# A nanobody against a bacterial AP2 domain-containing protein

The starting design was a 118-residue nanobody, modelled against the strands and loops of a bacterial AP2 domain-containing protein. All structures and binding effects described here were computed, not measured.

Target sequence: MDSLIHEFAKQIRDADGHLYKARVLGRQRGDGTWIGWIEFSPRGTGGVVRRTKRETTQPSRNALRYWASGVQQTYLEGALERALHA

Starting nanobody: QVQLVESGGGLVQPGGSLRLSCVDSRSIVSYNATNWYRQAPGKERELVAALDLYGPPAYADSVKGRFTISRDNAKNTVYLQMRDLKPEDTAVYYCNLESPDSDEPGPWGQGTQVTVSS

The two are predicted to dock like this:
Amino acid sequence: MDSLIHEFAKQIRDADGHLYKARVLGRQRGDGTWIGWIEFSPRGTGGVVRRTKRETTQPSRNALRYWASGVQQTYLEGALERALHA
Amino acid sequence: QVQLVESGGGLVQPGGSLRLSCVDSRSIVSYNATNWYRQAPGKERELVAALDLYGPPAYADSVKGRFTISRDNAKNTVYLQMRDLKPEDTAVYYCNLESPDSDEPGPWGQGTQVTVSS
Repeated sequence: MDSLIHEFAKQIRDADGHLYKARVLGRQRGDGTWIGWIEFSPRGTGGVVRRTKRETTQPSRNALRYWASGVQQTYLEGALERALHA
Repeated sequence: QVQLVESGGGLVQPGGSLRLSCVDSRSIVSYNATNWYRQAPGKERELVAALDLYGPPAYADSVKGRFTISRDNAKNTVYLQMRDLKPEDTAVYYCNLESPDSDEPGPWGQGTQVTVSS
């Protein structure tokens, strides 16, 4: 079951000018660790949600939340490129 | 068939240091997240340190400030530098590589034994 970990207040634009909202989702694995990835939802109707593969492995949910809170705009730019080319 | 060989374990006194190495025979270290886990007798395997492809490393609270994970892509090697070792660090240590598509860690090798005792 995927959990919402963090929503980014600022939107992000791809190289073609398309605008997205970003959020970190996470899931606990069988060994108790948490994995996280970033989901980009296009603004407007008809767009397709884009997701990165796993971006991080963290020892706990709180560690994943802390990681997400530290993600900078430049990291999100790279992550969006990874999501669009996945 | 990914082959990971852990080494560098041993017997050390409390307060000592060890550096563990994990060599990747398939040269895929630069394309995968790298992790160190440990398993003490009678306990579940736990994540000790993780180094993602992007961003800073993560550590279990019990080892923060004492352990450092790193990798050398030219040598296909992942390291765990352990300092200020304590008896509770006694365990078999395993390295693991995870592709971004991986849902679970593993498979697991033999690991390397670290024993911290007076």

Numbering is sequential along each chain and follows no antibody scheme. The nanobody's acidic CDR3 faced a basic patch, where Glu98 formed salt bridges with target Arg29 and Arg54, Asp101 with target Lys53, and Asp103 with target Arg27. Pro105 rested on target Arg29.

In CDR2, Ala50 and Asp52 met the target strand carrying Thr56 and Thr57, while Tyr54 lay against target Tyr75 and Arg82. Framework Tyr37 hydrogen-bonded to target Arg29 and Asp31, and Leu47 covered target Thr33, Gln58 and Pro59. This design was the first template, meaning the best design so far, from which each mutant was made and against which it was judged.

## Glu98Tyr/Asp103Ser

Glu98Tyr/Asp103Ser was predicted to weaken binding sharply. It removed the carboxylates that had paired with target Arg27, Arg29 and Arg54, and the mutant could not be placed reliably. Lost charge complementarity was a plausible cause, though neither substitution was tested alone.

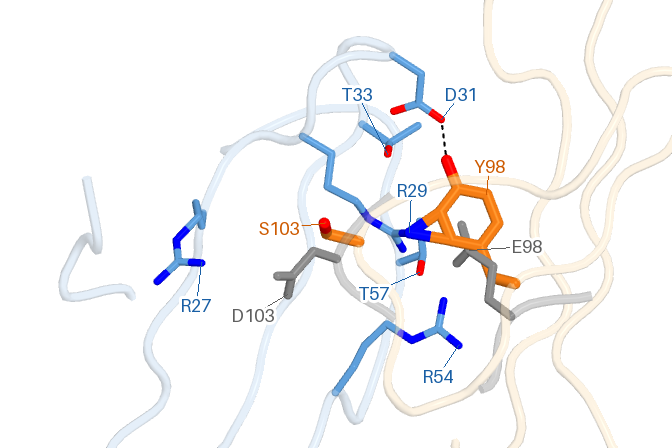
Glu98Tyr/Asp103Ser near target Arg27, Arg29 and Arg54, with old side chains gray, new ones orange and target residues blue. Throughout, dashed lines are the polar contacts of just the one model drawn; some don't hold up in repeat predictions, and the text doesn't count them.

## Asp52Asn/Tyr54Glu

With Asp52Asn/Tyr54Glu, predicted binding fell steeply. Asp52 had hydrogen-bonded to the target strand, and Tyr54 had offered a broad ring to target Tyr75 and Arg82. Glutamate was probably a poor replacement for that ring, but no dependable pose emerged to show it.

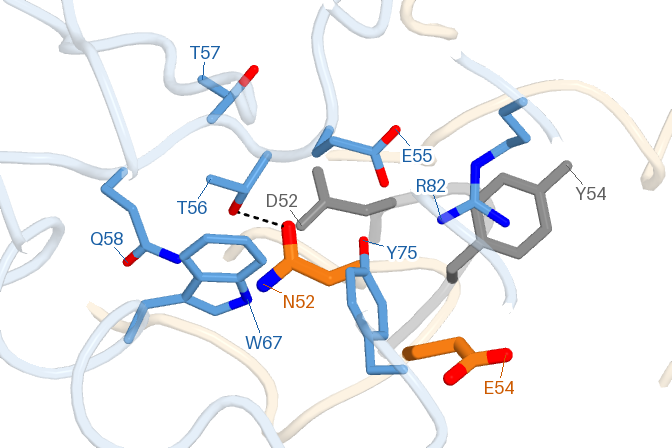
Asp52Asn/Tyr54Glu beside target Thr56, Thr57, Tyr75 and Arg82.

## Asp52Glu/Asp103Thr

Asp52Glu/Asp103Thr was predicted to strengthen binding and became the template. Glu52 lay along target Arg54, Glu55 and Thr56, forming a salt bridge with the arginine and a hydrogen bond to target Thr57. Thr103 gave up the bridge to target Arg27, and Pro105 left target Arg29. The Arg27 pairing thus appeared dispensable, although the gain could not be assigned to either substitution.

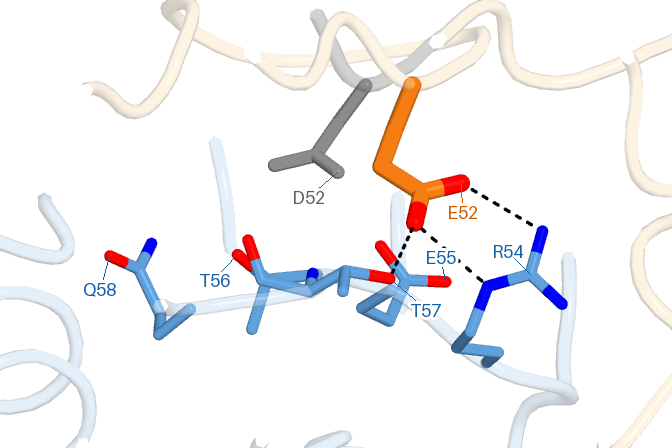
Asp52Glu along target residues Arg54 to Gln58.

## Ser99Asn/Pro100Arg

The Ser99Asn/Pro100Arg mutant was expected to bind more weakly. Asn99 lost the backbone hydrogen bond that serine had made to target Arg54. Arg100 kept proline's contact with target Lys53 and paired with target Glu55, but also approached target Arg82, where repulsion may have offset the new salt bridge.

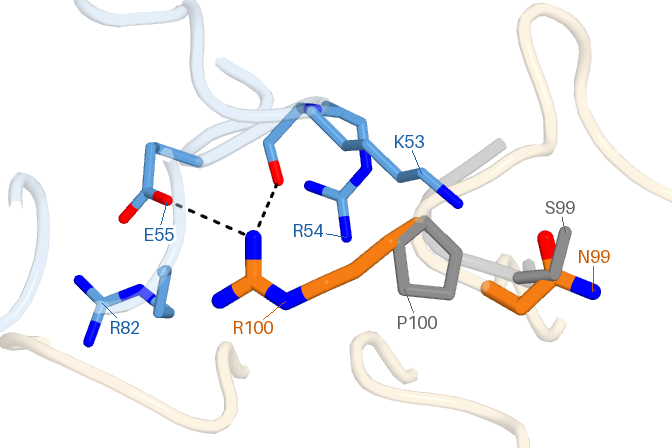
Ser99Asn/Pro100Arg with target Lys53, Arg54, Glu55 and Arg82.

## Ile28Leu/Glu52Asp/Pro105Ile

Ile28Leu/Glu52Asp/Pro105Ile strengthened predicted binding and was carried forward, with Thr103, as the new template. The restored Asp52 kept the bridge to target Arg54 and added a bond to the target's Thr57 backbone. Ile105 covered target Arg29 and Asp31, where proline had reached only Asp31. Elsewhere, Pro100 gained a backbone-to-backbone hydrogen bond with target Arg54, and Thr103 settled against target Ile35. Leu28 made no lasting contact. A closer fit of CDR2 and CDR3 may explain the gain.

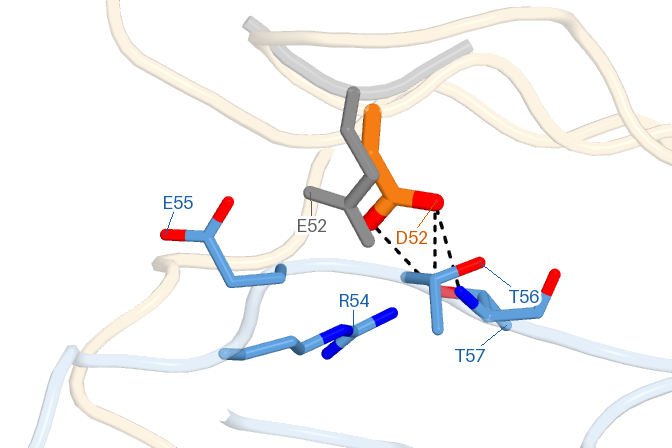
Glu52Asp beside target Arg54, Glu55, Thr56 and Thr57.

## Asp52Glu/Glu98Asp/Ile105Pro

Asp52Glu/Glu98Asp/Ile105Pro was predicted to weaken binding. Both acids kept their salt bridges, and Pro105 still met target Arg29 and Asp31. However, Ala50 parted from target Thr57, and Thr103 traded its packing against target Ile35 for a backbone hydrogen bond to target Arg27. Preserving the charges was apparently not enough to preserve the fit.

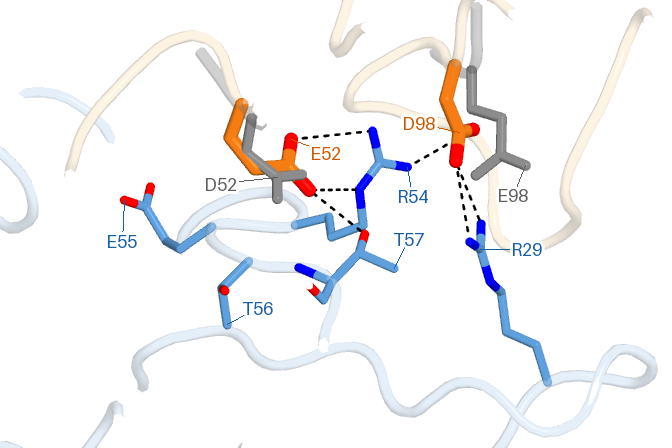
Asp52Glu/Glu98Asp with target Arg29, Arg54 and Thr57.

## Ala33Gln/Tyr54Glu/Ile105Tyr

For Ala33Gln/Tyr54Glu/Ile105Tyr, the prediction was much weaker binding. Gln33 gained a hydrogen bond to the target's Thr57 backbone, and Tyr105 gained one to target Asp31. Glu54 kept target Tyr75 but lost target Arg82, while Asp52 lost its bridge to target Arg54 and bonded to target Trp67. The added polar contacts seemingly did not compensate for a disturbed CDR2.

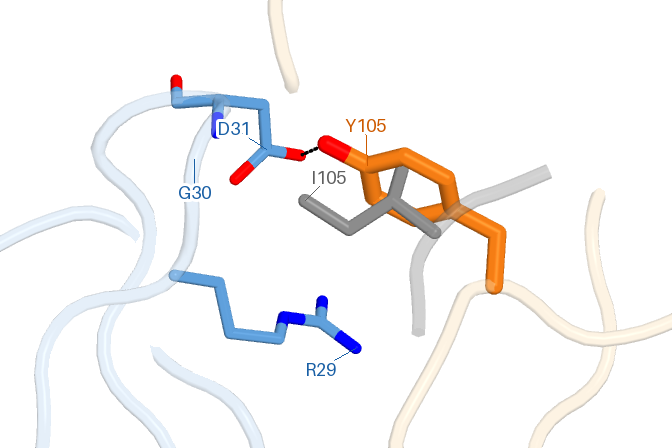
Ile105Tyr near target Arg29, Gly30 and Asp31.

## Ala58Phe/Pro100Asp/Ser102Ala

Ala58Phe/Pro100Asp/Ser102Ala greatly weakened modelled binding and left the pose uncertain. Ala58 had only grazed target Thr57 to Pro59, so a phenyl ring may have lacked room. Replacing the rigid Pro100 could also have loosened the backbone that bonded to target Arg54, a residue Ser102 had merely brushed.

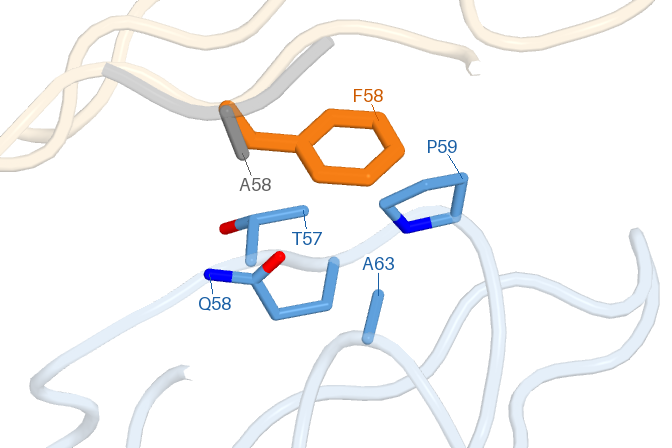
Ala58Phe, laid onto the template's pose, near target Thr57, Gln58 and Pro59.

## Asn35Glu/Ile105Tyr

Asn35Glu/Ile105Tyr was predicted to weaken binding severely. Asn35 had scarcely reached the target, whereas Glu35 formed a salt bridge with target Arg29. Tyr105 retained isoleucine's packing and added a hydrogen bond to target Asp31. These apparently favorable contacts did not explain the loss.

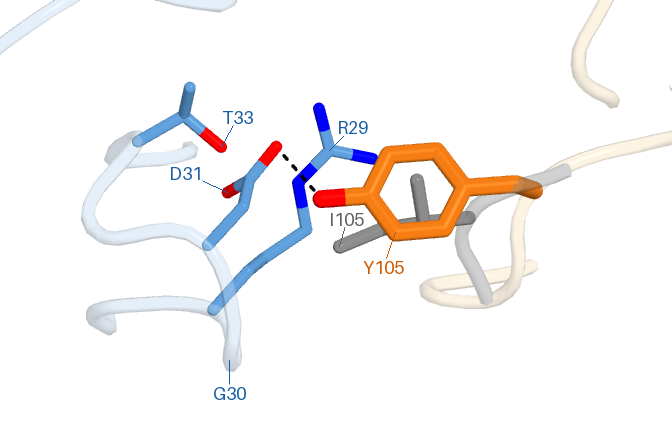
Ile105Tyr beside target Arg29, Asp31 and Thr33.

## Asp52Glu/Tyr59Ala/Ser102Pro

After Asp52Glu/Tyr59Ala/Ser102Pro, computed binding was far weaker, with no reliable pose. Asp52 had gripped the target strand, while Tyr59 and Ser102 had only skimmed target Pro59 and Arg54, respectively. Since an earlier template had accommodated Glu52, the lost ring or the new proline may have altered the nanobody's own shape.

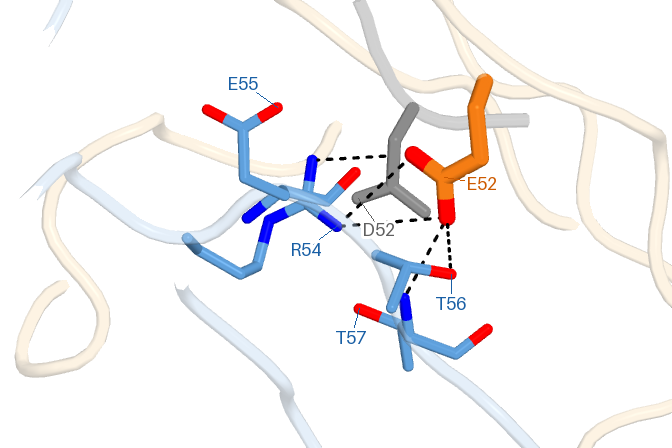
Asp52Glu alongside target Arg54 to Thr57.

## Ala33Glu/Ala58Tyr

Ala33Glu/Ala58Tyr brought a large drop in predicted binding. Both alanines had sat at the edge of contact, Ala33 by target Arg54 and Ala58 by target Thr57 to Pro59. Larger side chains may have crowded the interface, but the modelled complex was too uncertain to tell.

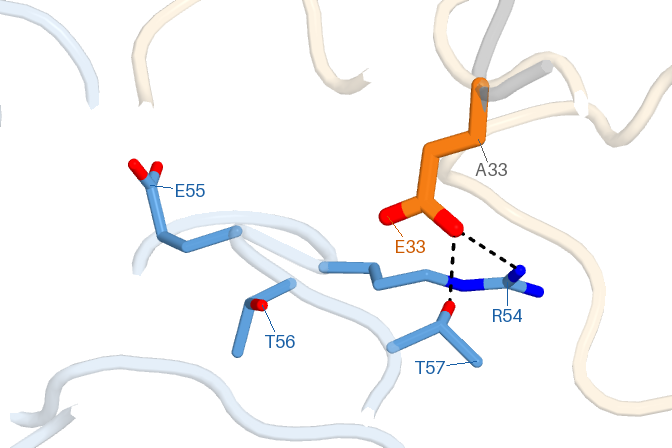
Ala33Glu near target Arg54, Glu55, Thr56 and Thr57.

## Tyr54Leu/Tyr59Ser/Pro100Gly

Tyr54Leu/Tyr59Ser/Pro100Gly was expected to weaken binding greatly, and it gave no trustworthy pose. It removed one ring from target Tyr75 and Arg82 and another from the vicinity of target Pro59. Glycine may also have made CDR3 too flexible where it had bonded to target Arg54.

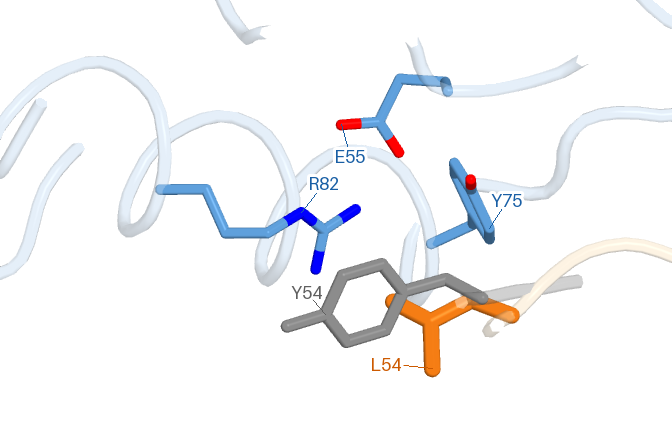
Tyr54Leu with target Glu55, Tyr75 and Arg82.

## Asp52Glu/Tyr59Arg/Thr103Ile

The Asp52Glu/Tyr59Arg/Thr103Ile mutant was predicted to bind much more weakly. Glu52 preserved aspartate's polar contacts, Arg59 remained marginal, and Ile103 still met target Ile35. However, Ala50 lost target Thr57 and Tyr54 lost target Tyr75, suggesting that CDR2 sat less snugly.

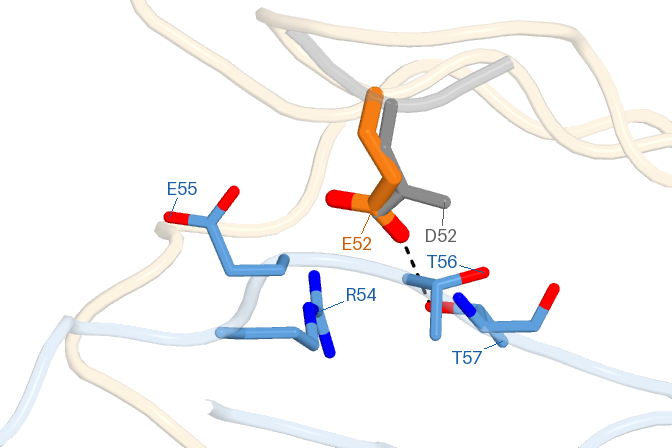
Asp52Glu next to target Arg54, Glu55, Thr56 and Thr57.

## Glu98Asn/Thr103Trp

With Glu98Asn/Thr103Trp, modelled binding weakened sharply. Trp103 extended its packing from target Ile35 to target Trp37, but Asn98 offered only a hydrogen bond to target Arg54 in place of the bridges to target Arg29 and Arg54. Asp52 also lost packing against target Thr57. The missing charge was a likely contributor, although tryptophan's bulk could not be excluded.

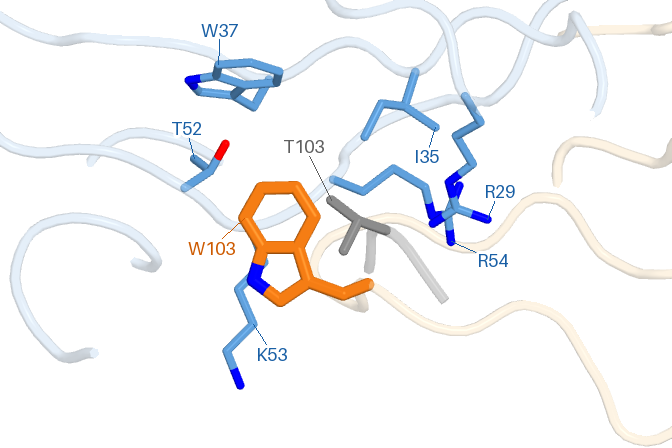
Thr103Trp near target Ile35 and Trp37, with the template laid onto the mutant's pose.

## Ser99Trp/Thr103Tyr

Ser99Trp/Thr103Tyr left predicted binding about the same, so the template was retained. Trp99, like serine, hardly engaged target Arg54, while Tyr103 lay against target Arg27 as well as Ile35. That added packing may have balanced the loss of the salt bridges from Asp52 to target Arg54 and from Asp101 to target Lys53.

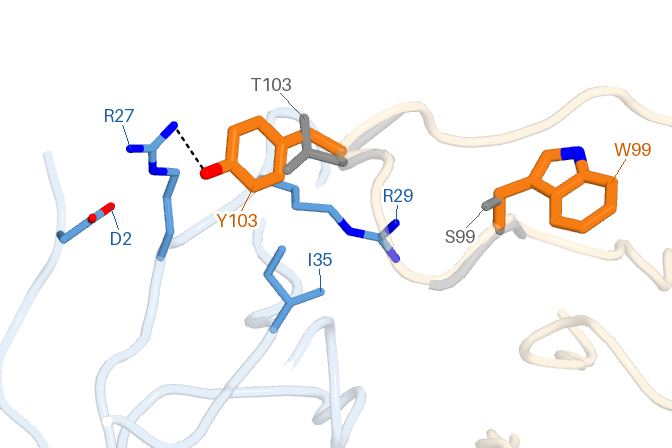
Ser99Trp/Thr103Tyr with target Arg27, Arg29 and Ile35.

## Ala50Val/Asp52Thr/Glu104Thr

Ala50Val/Asp52Thr/Glu104Thr was predicted to weaken binding heavily, and no convincing placement was found. Ala50 and Asp52 had fitted against target Thr57, where branched side chains may have been awkward. The mutant also shed negative charge near the basic patch, although Glu104 had only grazed target Arg29.

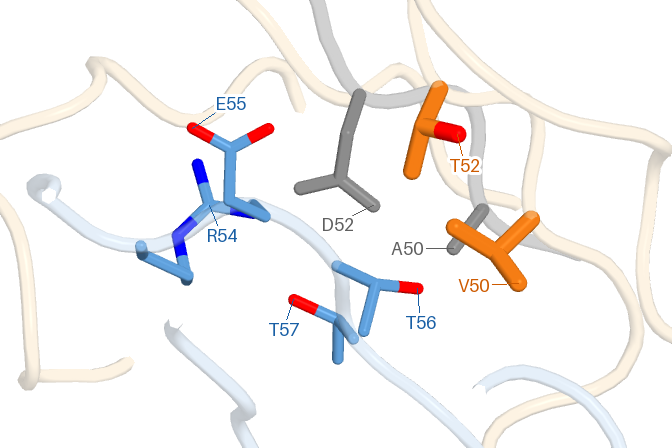
Ala50Val/Asp52Thr along target Arg54 to Thr57.

## Pro56Ile/Thr103Val

Pro56Ile/Thr103Val gave far weaker computed binding and an unresolved pose. Pro56 had made only glancing contact with target Trp67, and valine resembles the threonine that had rested on target Ile35. The contacts offered little explanation, though the proline may have supported the shape of CDR2.

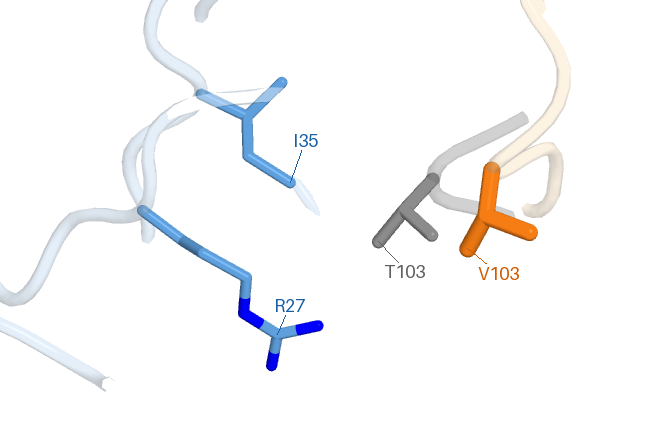
Thr103Val beside target Arg27 and Ile35.

## Tyr54Phe/Asp101Ser

Tyr54Phe/Asp101Ser made little difference to predicted binding and was not carried forward. Phe54 kept the packing against target Tyr75 and Arg82, suggesting that the ring mattered more than its hydroxyl. Ser101 replaced the salt bridge to target Lys53 with a hydrogen bond, and Asp52 lost its bridge to target Arg54.

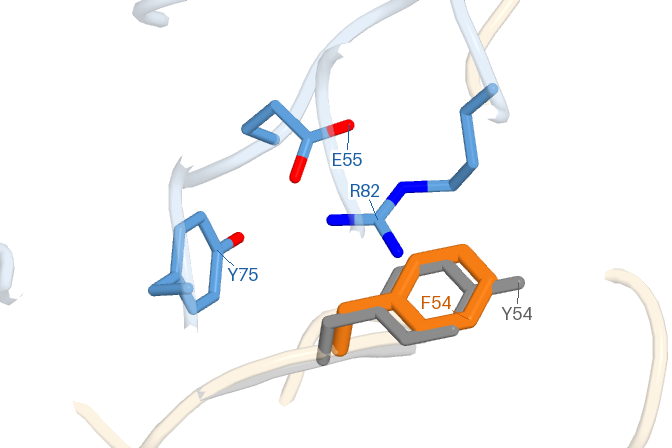
Tyr54Phe near target Glu55, Tyr75 and Arg82.

## Gly55Gln/Thr103His/Ile105Thr

Gly55Gln/Thr103His/Ile105Thr was predicted to weaken binding by a wide margin. Where glycine had made little contact, Gln55 hydrogen-bonded to target Trp67 and Tyr75. His103 kept target Ile35 and added a bond to target Arg27, while Thr105 kept isoleucine's partners. The contacts did not account for the decline.

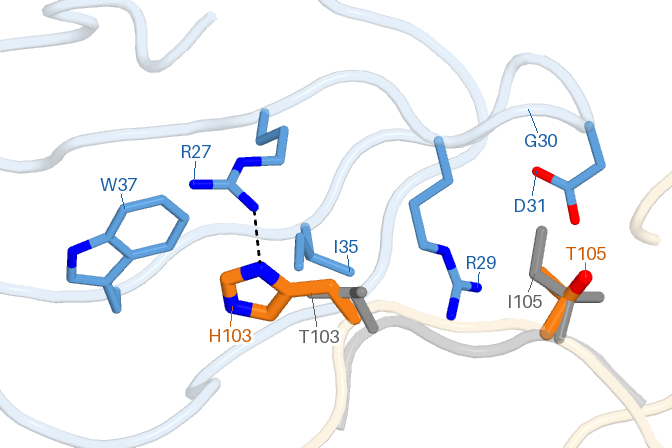
Thr103His/Ile105Thr with target Arg27, Arg29, Asp31 and Ile35.

## The final design and what the target favored

The best design was the template established by Ile28Leu/Glu52Asp/Pro105Ile. It differed from the start by Ile28Leu/Asp103Thr/Pro105Ile and was predicted to bind far more strongly, with a confidently modelled interface.

Final nanobody: QVQLVESGGGLVQPGGSLRLSCVDSRSLVSYNATNWYRQAPGKERELVAALDLYGPPAYADSVKGRFTISRDNAKNTVYLQMRDLKPEDTAVYYCNLESPDSTEIGPWGQGTQVTVSS

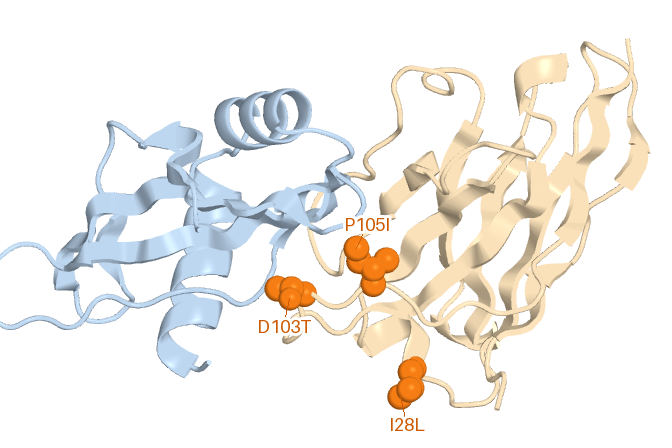
The final complex, with the target pale blue, the nanobody pale orange and side chains that differ from the start as orange spheres.

The predictions favored an acid at nanobody position 98, preferably glutamate, facing target Arg29 and Arg54, and aspartate at 52, hydrogen-bonded to target Thr57. Glu52 appeared in one improvement, but every later mutant carrying it fared worse. The salt bridges from Asp52 and Asp101 seemed less essential.

Around these acids, the predictions favored an aromatic ring at nanobody position 54 against target Tyr75 and Arg82, threonine at 103 against target Ile35 (tyrosine was tolerated), and isoleucine at 105 over target Arg29 and Asp31. The best design also kept the small Ala50 and the backbone bond from Pro100. Framework Tyr37 and Leu47 formed part of the interface but were never varied.

The predictions disfavored mutants that neutralized nanobody position 52 or 98, removed the ring at 54, replaced Pro100, enlarged Ala33 or Ala58, or put tyrosine at 105. Because substitutions always came in groups, these preferences remain inferences. Extra hydrogen bonds and salt bridges often accompanied weaker predicted binding, so preserving the fit of CDR2 and CDR3 appeared more useful than adding contacts.